# Fitting a nanobody to a response regulator receiver domain

This site asks a binder to cover exposed hydrophobic side chains while accommodating the charged groups between them, which are costly to bury without a partner. The target is a response regulator receiver domain-containing protein from Sphaerotilaceae.

Target sequence: MKVALIEDNALLRRLMVTRLQAEASITVVGQACSENAALSTIALCAPDVVLVDLGIDGGSGLGVIERLRAARFRGRILVLSAQDRAAYEPRVLSCGADGFYDKASDFDRLVDELGTLANSAWMAE

Starting nanobody (VHH): QLQLVESGGGLVQPGGSLRLSCEASGFTFSLYYMYWYRQAPGKQRELVAFITNFGRTNYADSVKGRFTISRDNAKNTVYLQMNSLRPEDTAIYYCVTNLYTRRGFQLYWGKGTPVTVSS

This is the structural model for those sequences.
Amino acid sequence: MKVALIEDNALLRRLMVTRLQAEASITVVGQACSENAALSTIALCAPDVVLVDLGIDGGSGLGVIERLRAARFRGRILVLSAQDRAAYEPRVLSCGADGFYDKASDFDRLVDELGTLANSAWMAE
Amino acid sequence: QLQLVESGGGLVQPGGSLRLSCEASGFTFSLYYMYWYRQAPGKQRELVAFITNFGRTNYADSVKGRFTISRDNAKNTVYLQMNSLRPEDTAIYYCVTNLYTRRGFQLYWGKGTPVTVSS
Repeated sequence: MKVALIEDNALLRRLMVTRLQAEASITVVGQACSENAALSTIALCAPDVVLVDLGIDGGSGLGVIERLRAARFRGRILVLSAQDRAAYEPRVLSCGADGFYDKASDFDRLVDELGTLANSAWMAE
Repeated sequence: QLQLVESGGGLVQPGGSLRLSCEASGFTFSLYYMYWYRQAPGKQRELVAFITNFGRTNYADSVKGRFTISRDNAKNTVYLQMNSLRPEDTAIYYCVTNLYTRRGFQLYWGKGTPVTVSS
């Protein structure tokens, strides 16, 4: 499963990549720290899943979501945020995200779920 | 084998209610997002509602407050409770999931269940 990570905190981004790639079925194919860099990276790497932090430098993770859907990205867009779920989940879904995950409490579960999906990949064509 | 089987469609008067069901098999249901789409005569398919694997829900503006999506992971079933039905809700309703394949995530469609709202 190809994953792109959009996070502007360099230390946190490294820790997240390490955790993601501990799953043998997950490959981090792209990383970006800004809205424009995210769109360029995703176009080149063609990930299955994009993980987006809402608090990216010089922009909004909401802008990334909207622009990816406008560019017809068909993969999953999953938001990782420290922001309050009740306040932000409706907004990210209306922008075209597939889910909201709490960065502190949901990240390990999210990684395990992605690994499970990748290991059970459907081959119907 | 992977299957999505819709049921509960039928004829109902305006202001009435129906409950659609979709029984799923052949995949790990608890990890998959489930979707209801509809297609009215002469129109394109439109998303009605979806529910995440965590039970979070989203609704089209046209059905918000009237329709409720839910899931029962123990029964591998997703539901659509449709209240205050209107003639414009007349459509074939499809159960859908977003399968992970070798080519990435792809939509998989049930056969549909017809709903007619007419006096």

All structures and outcomes here are computed predictions, not measurements. Numbering runs sequentially along each chain and follows no antibody scheme.

## The CDR loops around target D98 and W122

Round 1 tries N53T in CDR2, and predicted affinity falls. Binder N53 has no consistent target contact, and the threonine variant cannot be placed reliably, so the contacts leave the loss unexplained.

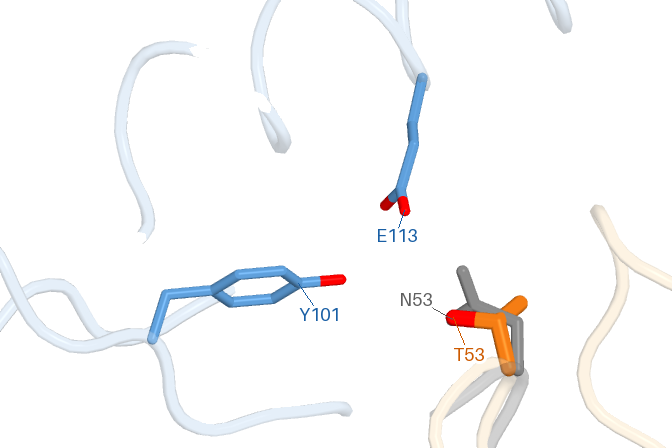
N53T overlaid on the earlier pose near target Y101 and E113, with the old side chain gray, the new one orange and target residues blue. Only one of the repeated predictions is pictured each time, with dashes for its possible hydrogen bonds; some don't hold up in repeat predictions, and the text doesn't count them.

In round 2, T101H in CDR3 is predicted to impair binding. The threonine rests against target W122, whereas the histidine variant's pose is uncertain. The starting design remains the current lead.

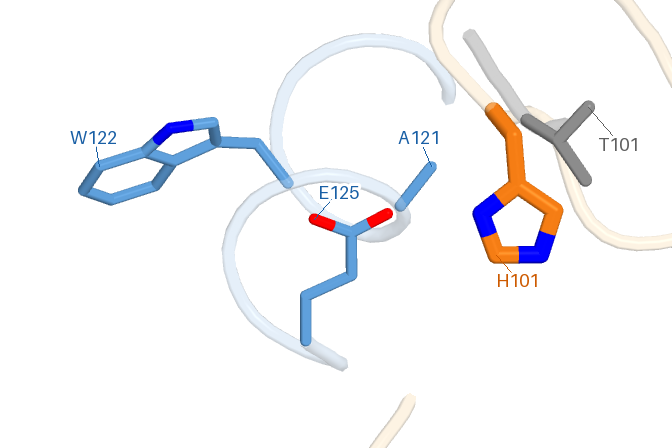
T101H beside target A121, W122 and E125.

Round 3 makes Y33N in CDR1, and predicted affinity rises sharply. The tyrosine lies against target R76 and D98; asparagine instead hydrogen-bonds to the D98 backbone. Binder Y35 also gains a hydrogen bond to D98, while binder F50 and T52 settle onto target L93. Removing the bulky ring probably lets these neighbors approach. This variant becomes the current lead.

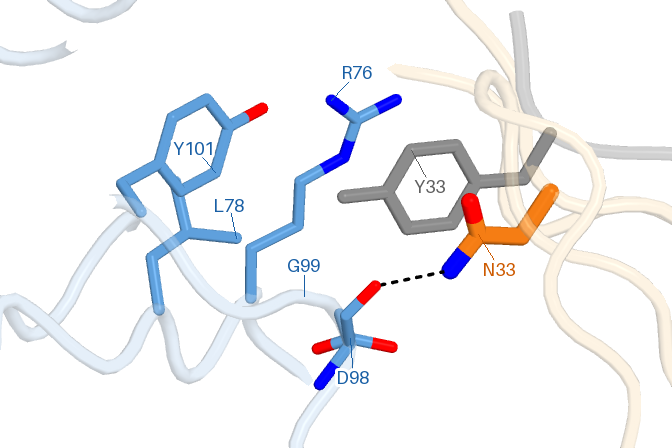
Y33N with target R76, L78, D98, G99 and Y101.

## CDR3 near target D48 and the C-terminus

With G104N in round 4, the modelled interface deteriorates badly. The glycine only grazes target D48, and the variant has no dependable pose. The loop may need glycine's small size or its access to unusual backbone angles.

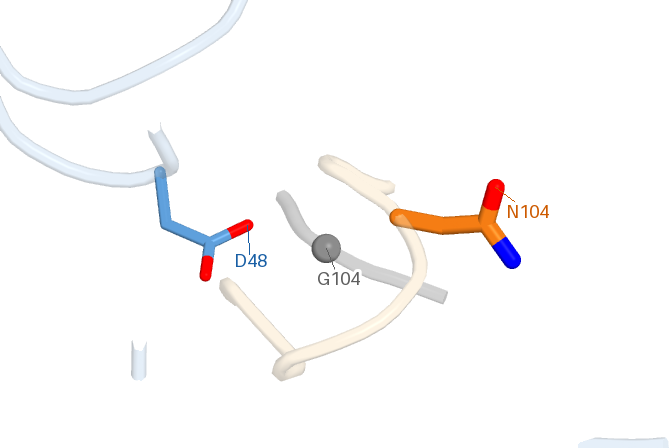
G104N overlaid on the earlier pose beside target D48.

Round 5, T101Y, leaves predicted affinity about level. Tyrosine keeps the contact with target W122 and adds M123 and A124, to no evident benefit, so threonine stays. Since tyrosine fits, bulk alone is unlikely to explain the histidine result.

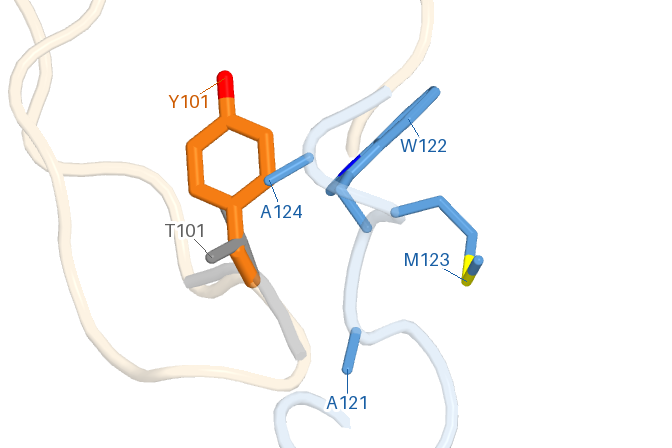
T101Y with target A121, W122, M123 and A124.

## CDR2 and target E89

Round 6 introduces R56S, which is predicted to improve binding. The arginine forms a salt bridge with target E89 but also sits near the positively charged target R85. Serine hydrogen-bonds to E89, plausibly keeping a polar partner while relieving the repulsion. The mutation is carried forward.

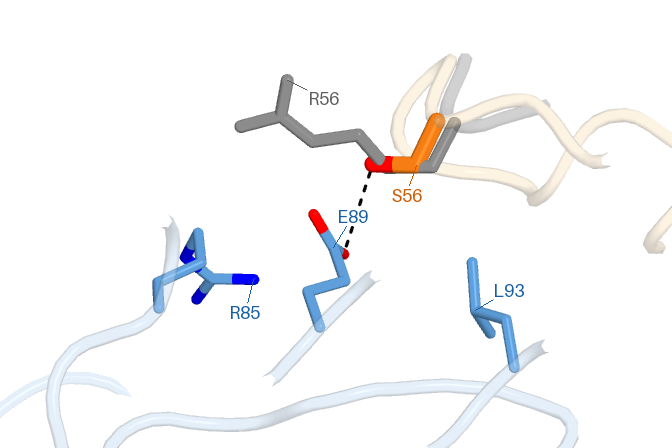
R56S near target R85, E89 and L93.

The F54Y variant of round 7 is expected to be a stronger binder. Phenylalanine contacts target Y101, R109 and E113. Tyrosine lies against target G99 and Y101 and hydrogen-bonds to E89 and the F100 backbone. Its hydroxyl appears to anchor the ring in a new position. The current lead is now Y33N+R56S+F54Y.

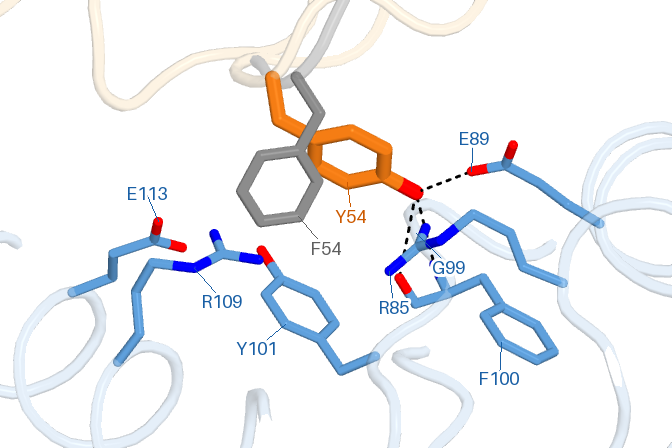
F54Y among target E89, G99, F100, Y101, R109 and E113.

## The target's C-terminal helix and tail

Round 8 tests R102G in CDR3, with little change in predicted affinity. Arginine makes a salt bridge and a backbone hydrogen bond with target E125, while glycine merely brushes A121 and W122. A charge pair at a probably mobile chain end may be worth little. The mutation is not kept.

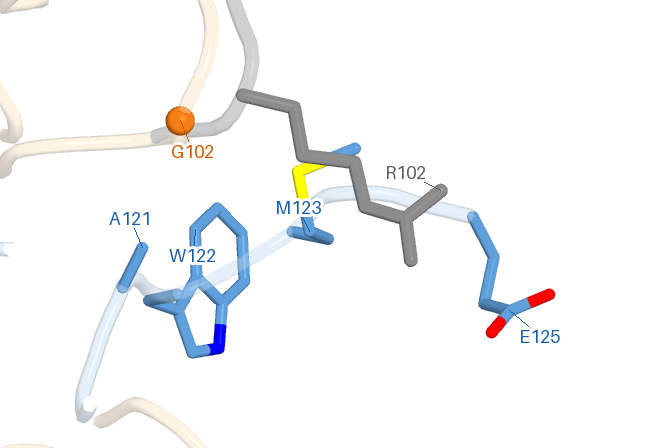
R102G beside target A121, W122, M123 and E125.

In round 9, Y100T in CDR3 is expected to give a weaker binder. Tyrosine spans target M1, D48, L117, A118 and A121, hydrogen-bonding to D48. Threonine retains only L117, apparently being too short to fill the space.

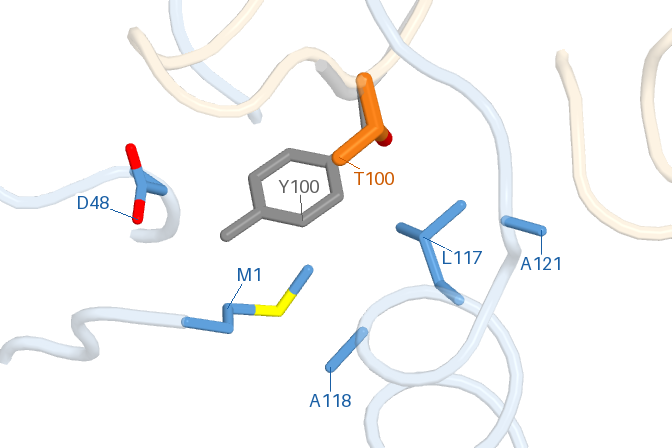
Y100T with target M1, D48, L117, A118 and A121.

Round 10 puts Y32D in CDR1, and the modelled interface deteriorates. Packing against target L117 gives way to a salt bridge with target R76. Binder L31 also loses its backbone hydrogen bond to R76, and binder F105 leaves target G75. The new charge pair seemingly cannot repay those losses.

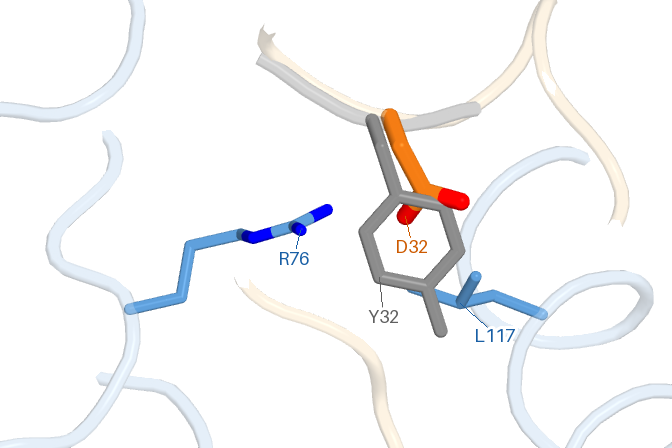
Y32D with target R76 and L117.

R102K, in round 11, makes no appreciable difference to predicted binding. Lysine keeps the charge but trades the interactions with target E125 for contact with M123. As with glycine, the salt bridge looks dispensable. The current lead keeps arginine.

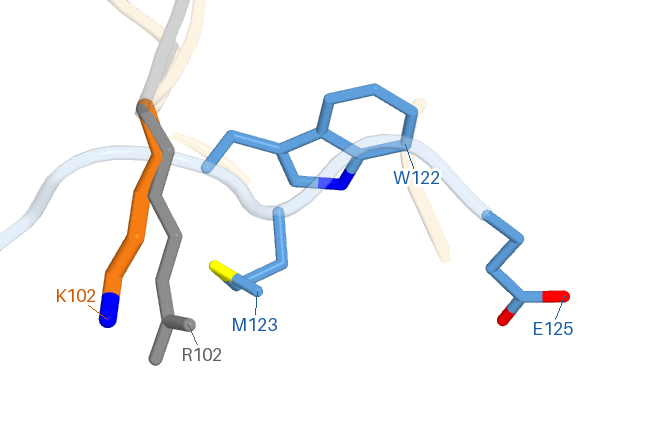
R102K near target W122, M123 and E125.

## Across the face: target L93, D98 and L117

Round 12 brings T52I to CDR2, and the modelled interface is about as good as before. Isoleucine keeps target L93 and reaches D98, while binder Y54 adds packing against target E89. Extra nonpolar contact with acidic residues may offer little, and threonine stays.

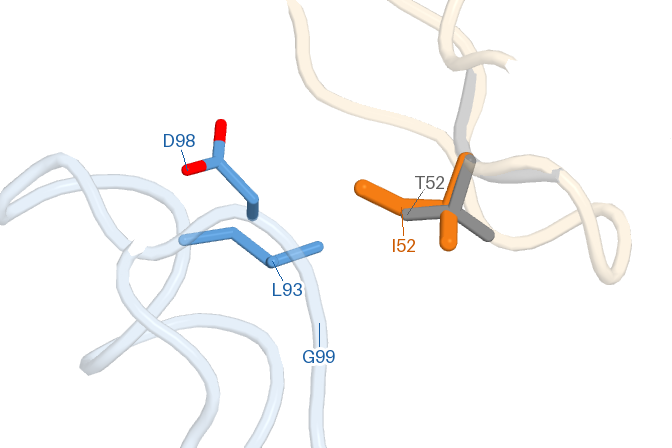
T52I beside target L93, D98 and G99.

With Y35W in round 13, predicted affinity holds steady. This CDR1 tyrosine hydrogen-bonds to target D98, which tryptophan hardly reaches. That bond alone is therefore unlikely to account for the gain in round 3. Tyrosine is retained.

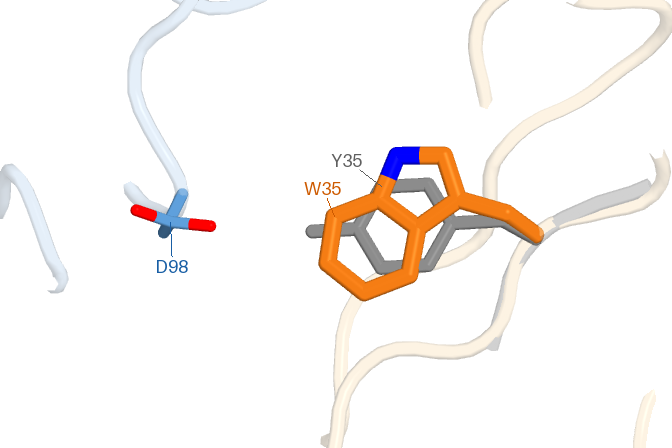
Y35W next to target D98.

Round 14 tries Y100R, which is expected to bind about as well as the current lead and is not adopted. Arginine keeps target M1 and L117 and adds W122, but gives up D48, A118 and A121. Binder R102 also gains W122, while binder F105 loses target V49. Read alongside threonine, this suggests that reach matters more here than the D48 hydrogen bond.

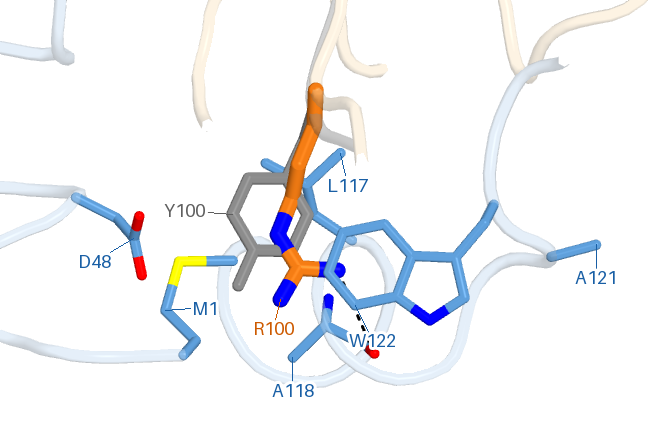
Y100R among target M1, D48, L117, A118, A121 and W122.

In round 15, T57I in CDR2 leaves predicted binding essentially unchanged. Both side chains only skim target L93, so the added hydrophobic surface probably has little to cover. The current lead stands.

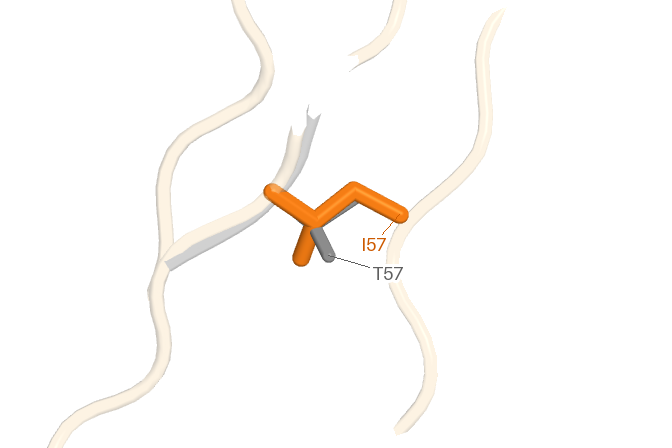
T57I, with no target residue close enough to be drawn.

Round 16 makes N33R in CDR1, and predicted affinity falls. Arginine keeps the hydrogen bond to the target D98 backbone, adds one to the A97 backbone and forms a salt bridge with D98. Binder N53 gains a hydrogen bond to target Y101, but binder Y35 loses its bond to D98 and binder N58 comes off target L93. Like the original tyrosine, a large residue here seems to hinder its neighbors.

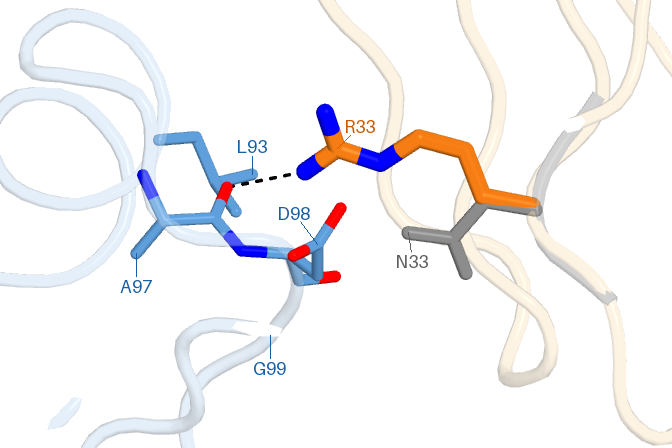
N33R with target L93, A97, D98 and G99.

## The whole interface

The best design is Y33N+R56S+F54Y. It has a confidently modelled interface and is expected to be a much stronger binder than the starting nanobody.

Final sequence: QLQLVESGGGLVQPGGSLRLSCEASGFTFSLYNMYWYRQAPGKQRELVAFITNYGSTNYADSVKGRFTISRDNAKNTVYLQMNSLRPEDTAIYYCVTNLYTRRGFQLYWGKGTPVTVSS

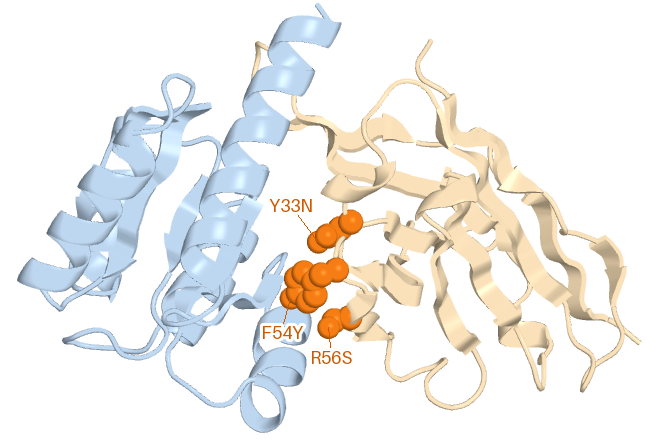
The final complex, with the target pale blue, the binder pale orange and the side chains changed by Y33N+R56S+F54Y as orange spheres.

The predictions favor a compact polar residue at binder position 33, bonding to the target D98 backbone and leaving room for CDR2 to meet target L93. Near target E89, they prefer a hydroxyl-bearing ring at binder position 54 and a small, neutral hydrogen-bonding residue at 56. Binder L31, Y32, Y100 and F105 cover target L117; position 32 does better with tyrosine than aspartate, and 100 appears to need a long side chain.

They argue against bulk at binder position 33 and for keeping N53, G104 and either threonine or tyrosine at 101, although the reasons at those three sites are uncertain. The substitutions tried at 35, 52, 57 and 102 matter little. Avoid pursuing salt bridges at the expense of neighboring contacts: in these models, shape fit and uncharged hydrogen-bonding side chains serve this surface better.